# Mutating a minibinder against a gp53-like domain

A lone phenylalanine sits among the mostly aliphatic side chains of this binding site, which lies largely on the strands of a gp53-like domain-containing protein from Enterobacteriaceae. All structures and binding outcomes described here were computed, not measured.

Target: MMSGNGYIYIPCIATTGNPVKLMLQRGTVATQKGADAGYALPFAFPYAGLFATGNRGTSGYNAAMNVRIASRTHISIQNWLPSGEGTEDCCFIALGY

Starting binder: MSELEKFFEKNPEIKEMLEKMQEHLNEEGRLELEFDEETKKFVLTVIVRDDGKDKEYIFIIEEV

Computed backbone of the complex, before any changes:
């Protein structure tokens, strides 16, 4: 079961022959309005990130957020709100190993 | 009972994980789990869309 900032995994063998953990993690980050920036994952992937997605995590007005893997340690989030003071939360999930 | 059903019965947490992963991948990706009769191992294929292209990652599930 996932909770808060957390992860679950399946122990596997990658095509490289290495034993790995295929991991799904989730979290929430405060993102800069109007910026496309990197944010640390709650749990760094030992080898690589494969996929990430997410969106604004609060009710109210709609806001587009482009979420994708940046590296094994970071995701990139483009916050499409106009530049301004404060942040907006993005709820995300990331898959990797 | 099929080999897949037996596996999920023994590993309900893995079943739940795969279902949640598939749910979150939505239209951006797909998980396929197949029992390889020749090796007697489960093969997990992860297909994700990256920059307009499908990328495929293949894993063999280890028994815990």
């Amino acid at each position: 079961m996932m909770s808060g900032n957390g992860y679950i995994y399946i122990p596997c063998i990658a095509t490289t022959g290495n034993p790995v953990k295929l991991m799904l993690q989730r979290g929430t980050v405060a993102t800069q309005k109007g910026a496309d920036a990197g944010y640390a994952l709650p749990f760094a992937f030992p080898y690589a990130g494969l996929f990430a997605t997410g969106n604004r995590g609060t009710s109210g007005y709609n806001a587009a957020m482009n979420v994708r893997i940046a590296s094994r340690t970071h995701i990139s989030i483009q916050n499409w709100l106009p530049s301004g003071e404060g942040t907006e939360d993005c709820c995300f999930i990331a898959l990797g190993y | 009972m099929s080999e897949l059903e037996k596996f999920f019965e023994k590993n309900p947490e893995i079943k739940e994980m795969l279902e949640k992963m598939q749910e979150h991948l939505n239209e951006e990706g797909r998980l396929e789990l197949e029992f390889d009769e020749e090796t007697k191992k489960f093969v997990l294929t992860v297909i994700v869309r990256d920059d307009g292209k499908d990328k495929e990652y293949i894993f063999i599930i280890e028994e815990v």

In the starting model, the binder's second helix lay against target I8, I10, L24, I93 and L95, and the following loop reached that phenylalanine, F51. The binder's third strand and tail paired with the target's backbone at P11 and I13. Each variant was made from the best design so far, the incumbent, and compared with it. Mutations always refer to the binder.

## V48P + I58S + I60T

Swapping in V48P + I58S + I60T gave a weaker predicted binder, with no reliable pose. In strand 3, I58 had rested on target T15 and I60 had hydrogen-bonded to the backbone of target I13. V48 had only grazed the target, but proline lacks an amide hydrogen and may have disrupted strand 2.

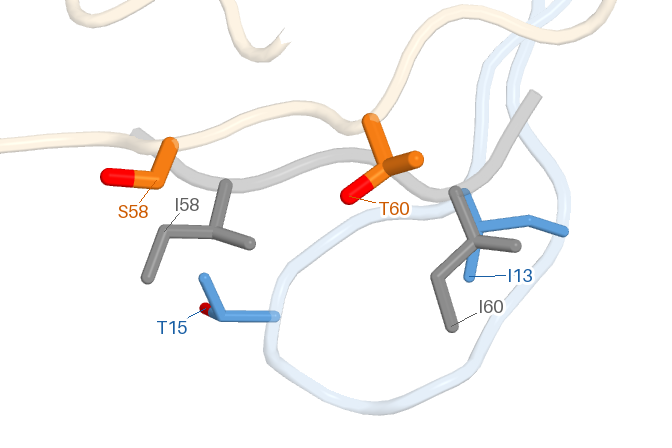
I58S and I60T near target I13 and T15, with old side chains gray, new ones orange and target residues blue. Throughout, dashed lines are the polar contacts of just the one model drawn; the text goes by what most predictions agree on, which may be fewer bonds.

## M17L + H24Y + V48R

With M17L + H24Y + V48R, predicted association deteriorated and the placement became uncertain. In helix 2, M17 had spanned target I8, Y9, I10 and M23, while H24 met target I93. Branched leucine may have fitted poorly, or R48 may have brought charge too near target L50 and F51.

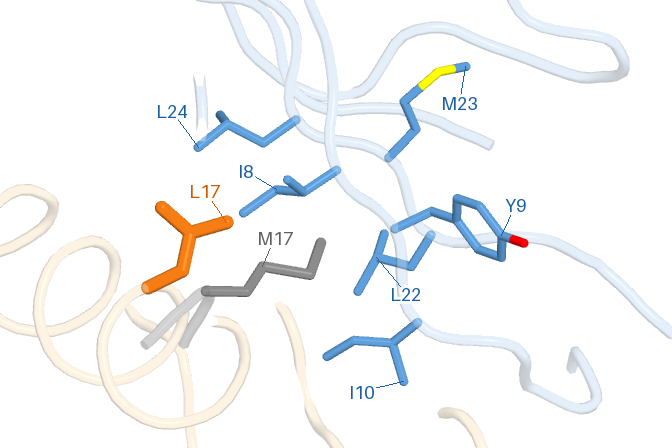
M17L laid onto the earlier pose, with target I8, Y9, I10 and L22 to L24.

## I58R

I58R underperformed the incumbent in the prediction and yielded no dependable pose. Replacing a strand-favoring isoleucine beside target T15 with a flexible, charged arginine may have loosened strand 3.

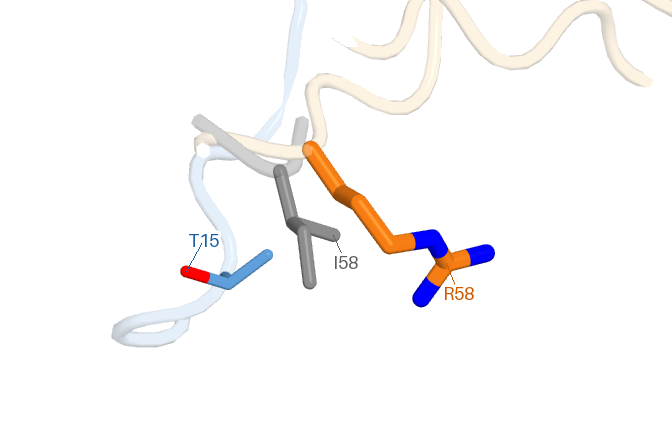
I58R beside target T15.

## I61E

I61E was a predicted impairment, leaving the binding mode unresolved. I61, in strand 3, had leaned on target I10, a nonpolar neighbor that offers a carboxylate nothing in return for shedding water.

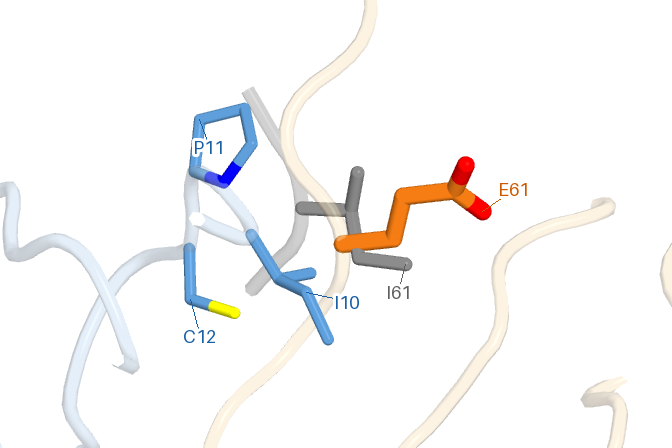
I61E with target I10, P11 and C12.

## M17N + L25W + F59N

The predicted outlook for M17N + L25W + F59N was strongly negative, with no credible pose. F59, in strand 3, had nestled among target C12, V20, L22 and Y97. Asparagine there and at M17 probably stripped away nonpolar contact, while tryptophan added bulk where loop residue L25 had met target F51.

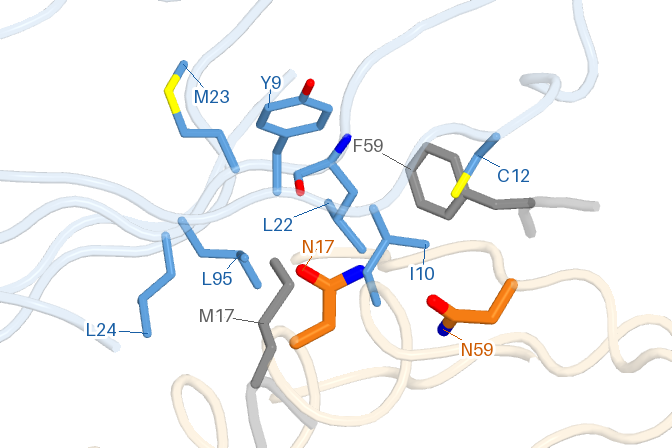
F59N and M17N laid onto the earlier pose, with target Y9, I10, C12, L22 to L24 and L95.

## M21E + F59Y + E62L

With M21E + F59Y + E62L included, the binder was predicted to fall far behind, and its position was uncertain. Helix residue M21 had touched target L24 and L95, and tail residue E62 had lain along target P11 to I13. Burying a charge at 21 or a hydroxyl at 59 could explain the loss.

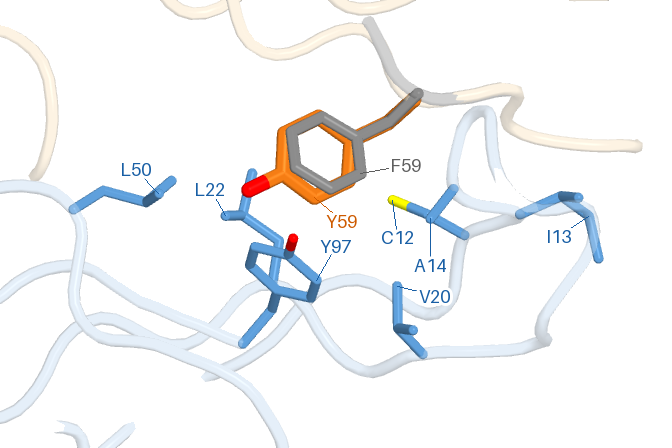
F59Y laid onto the earlier pose, with target C12 to A14, V20, L22, L50 and Y97.

## E19Q + H24N + I58R

Swapping in E19Q + H24N + I58R left predicted binding about the same, so the incumbent stayed. Position 19 made no lasting contact. The pose shifted: N24 hydrogen-bonded at target T53 where H24 had touched I93, and helix 2 traded contacts with target Y9 and I10 for I8 and L24. R58 still lay on target T15, so arginine was tolerable in this company.

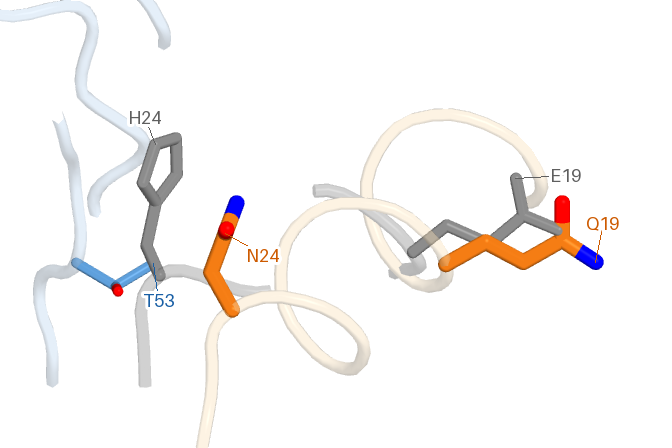
H24N and E19Q with target T53, the old binder laid onto the new pose.

## V46M + D51G + E62K + V64Q

With V46M + D51G + E62K + V64Q, modelled association worsened and no clear pose emerged. Only E62 had made substantial contact, along target P11 to I13. Charge reversal there, crowding in strand 2 by M46 or a floppier loop at G51 could each have contributed.

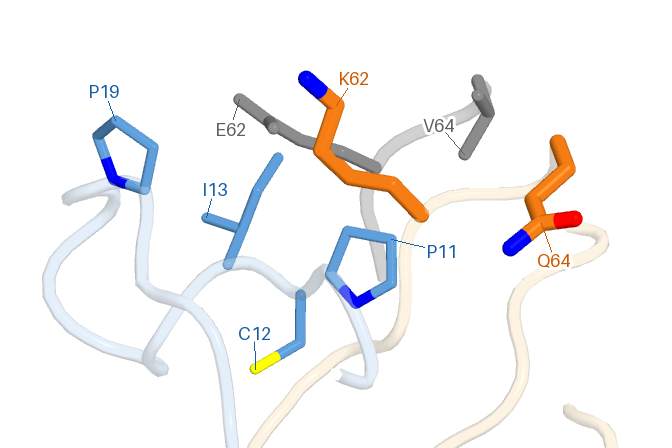
E62K and V64Q near target P11 to I13 and P19.

## L44R

L44R ranked far below the incumbent in predicted binding and had no trustworthy pose. L44, in strand 2, had merely brushed target L22. Arginine plausibly put charge into a greasy region or upset the binder's own core.

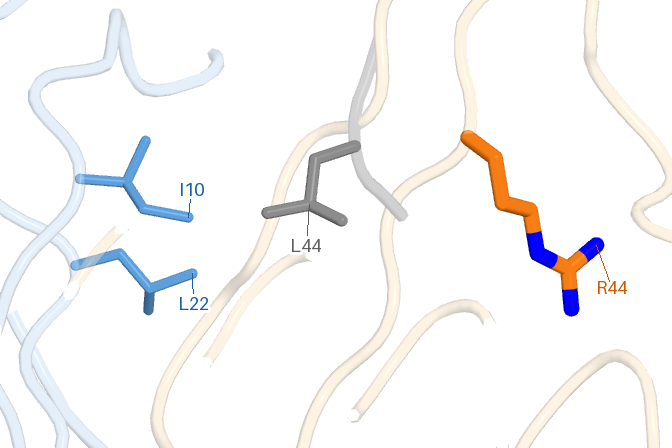
L44R laid onto the earlier pose, with target I10 and L22.

## M21L

M21L was a predicted improvement and became the incumbent. Leucine kept the contact with target L95 but gave up target L24, which binder M17 picked up. Binder L18 and E28 lost touch with target I10 and F51, respectively. These contacts do not explain the gain, though leucine preserves nonpolar character with less flexibility.

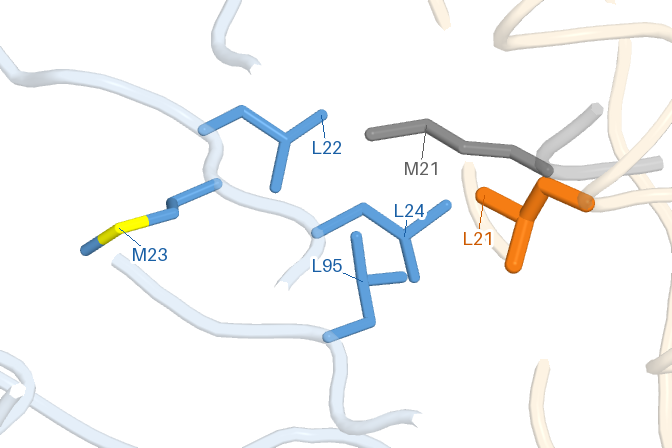
M21L with target L22 to L24 and L95.

## I58R

On the new incumbent, the predicted outlook for I58R was strongly negative. I58 had again rested on target T15, and arginine alone again left no convincing pose.

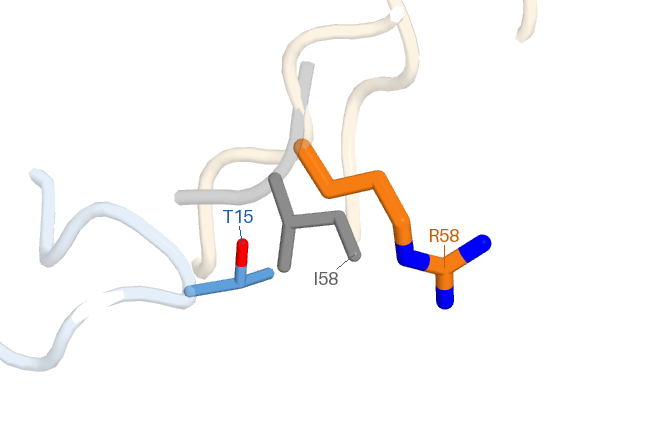
I58R next to target T15.

## G29E

With G29E included, the binder was predicted to outbind the incumbent by a wide margin, and the mutation was kept. The loop glycine had made no stable contact, whereas glutamate lay against target F51. Its methylenes may have covered the ring, and replacing glycine may have steadied the loop. Helix 2 also readjusted, gaining contacts with target I8, L24 and R26 while losing others with I10, I93 and L95.

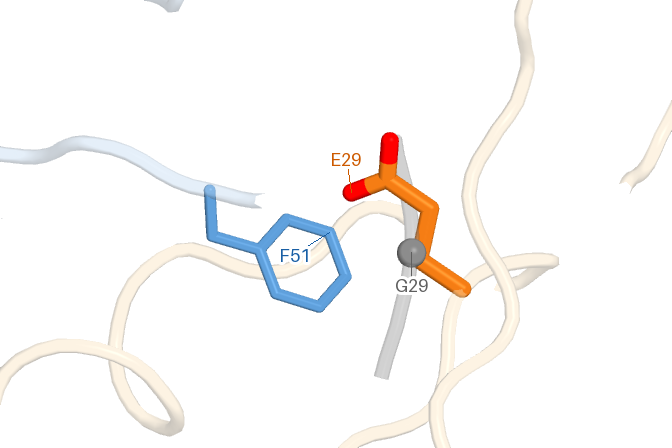
G29E with target F51, the old binder laid onto the new pose.

## I61E

Swapping in I61E produced a far weaker predicted binder. Glutamate left target I10 and only skimmed P11 and C12. Binder V64 also lost target I10, and binder H24 lost a hydrogen bond to target T53. This supported the inference that I10 needs nonpolar cover.

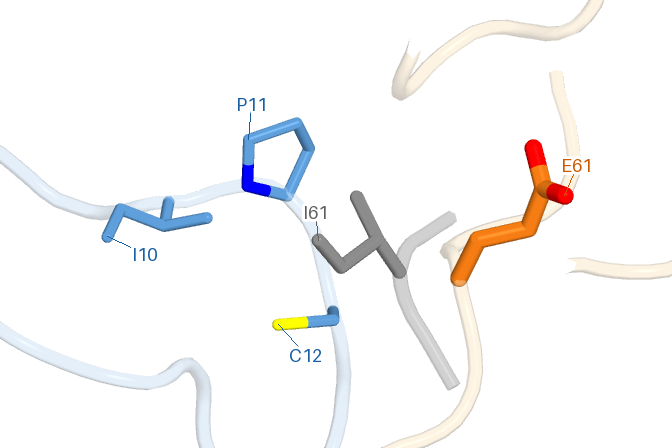
I61E beside target I10, P11 and C12.

## E16L + L44H + I60L + E62P

With E16L + L44H + I60L + E62P, predicted association deteriorated sharply and the pose became unreliable. Leucine could not keep helix residue E16's salt bridge to target R26, and histidine added polarity near target L22. I60 and E62 had paired with the backbone of target I13 and P11, an arrangement proline probably disturbed.

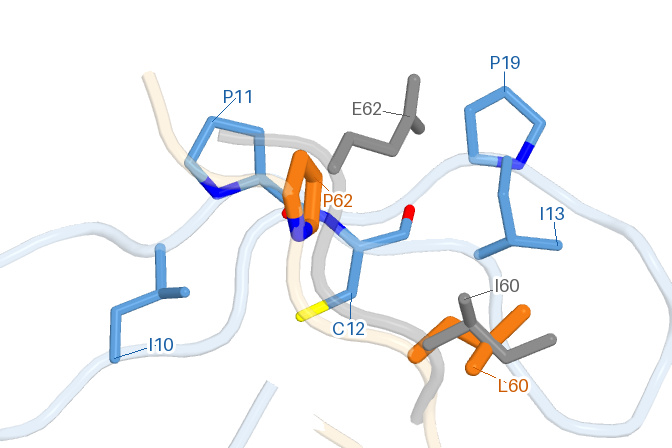
E62P and I60L laid onto the earlier pose, with target I10 to I13 and P19.

## F8Y + K41R + E62L

F8Y + K41R + E62L outperformed the incumbent in the prediction and replaced it. Positions 8 and 41 had no persistent target contact before or after. L62 kept the backbone bond to target P11 and the contacts with P11 to I13, while binder L31 lost target L95. Leucine may suit that nonpolar stretch better than glutamate, but its contribution was not isolated.

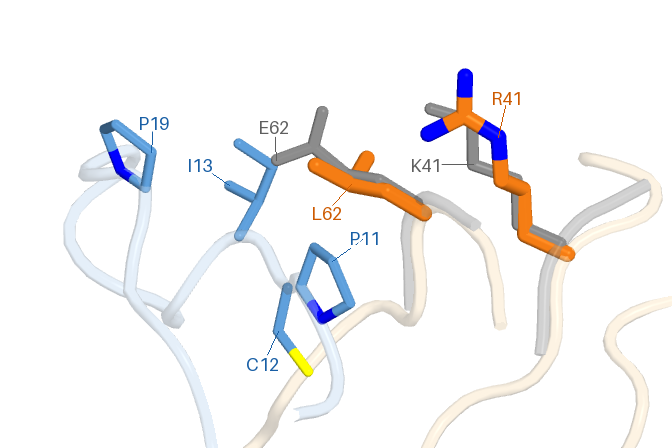
E62L and K41R, with target P11 to I13 and P19.

## K20T + V46A + I58R + I60T

K20T + V46A + I58R + I60T was a predicted improvement, and all four were carried forward. T20 stayed on target I93, the smaller A46 kept target F51 but released L50, and binder L31 regained target L95. R58 and T60 preserved backbone pairing with target T15 and I13, and R58 exchanged packing on T15 for another hydrogen bond to it. Since I58R alone had twice been unfavorable, its effect apparently depended on the surrounding sequence.

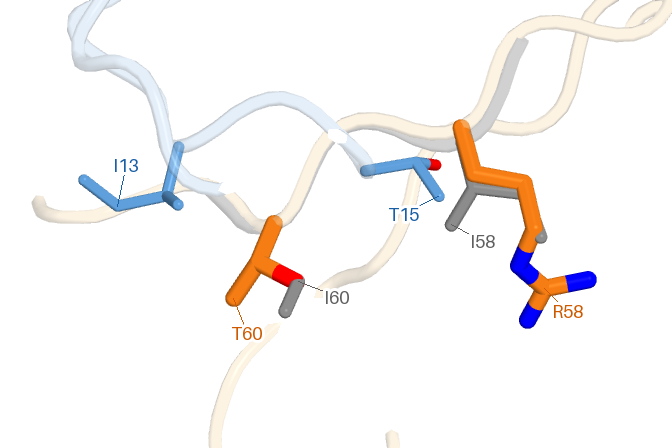
I58R and I60T with target I13 and T15.

## M17I + F59L + L62Y + E63D

The predicted outlook for M17I + F59L + L62Y + E63D was strongly negative, with no settled pose. M17 had stretched across target I8, L24, R26 and I93, and F59 had filled the pocket around target C12, V20, L22 and Y97. Isoleucine and leucine may have lacked the necessary reach, although the tail mutations near target P11 could also have mattered.

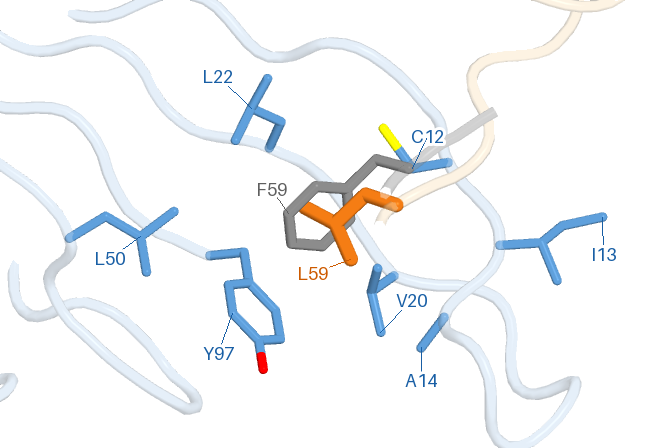
F59L among target C12 to A14, V20, L22, L50 and Y97.

## I47T + D50E + Y57L

With I47T + D50E + Y57L included, the binder was predicted to track the incumbent closely, and the incumbent stayed. In strand 2, position 47 still only grazed target F51 and position 50 made no regular contact. L57 kept target Y97 but lost L50, suggesting that a ring was dispensable there.

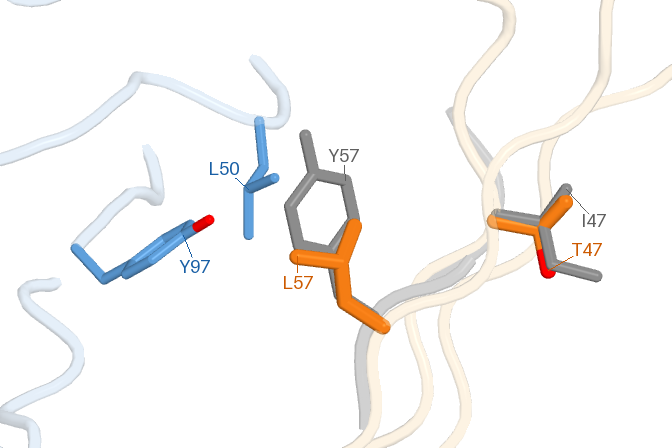
Y57L and I47T, with target L50 and Y97.

## The final design

The best design combined F8Y + K20T + M21L + G29E + K41R + V46A + I58R + I60T + E62L. Its interface was confidently modelled, and its predicted binding was far better than the starting binder's.

Final binder: MSELEKFYEKNPEIKEMLETLQEHLNEEERLELEFDEETKRFVLTAIVRDDGKDKEYRFTILEV

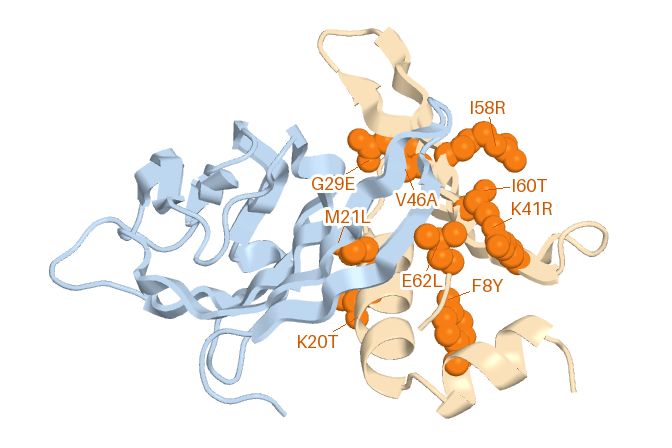
The final complex, with the target pale blue, the binder pale orange and mutated side chains as orange spheres.

## What the target wants

The predictions favored a binder strand that paired with the target's backbone at P11, I13 and T15, through binder positions 62, 60 and 58. Side chains there could vary in the right context. Between them, I61 gave target I10 nonpolar cover, and F59 filled the pocket formed by target C12, A14, V20, L22, L50 and Y97.

On the helix, the models favored leucine at 21 and flexible methionine at 17 over the nonpolar sheet, with E16 pairing with target R26. Target F51 was surrounded by binder L21, L25, E29, L31, A46 and V48, and G29E gave the largest predicted gain from a single mutation.

The predictions argued most clearly against glutamate at 61, arginine at 44 and arginine introduced alone at 58. Replacing M17 or F59, or placing proline at 48 or 62, also always accompanied weaker predicted binding, though only in combination with other mutations.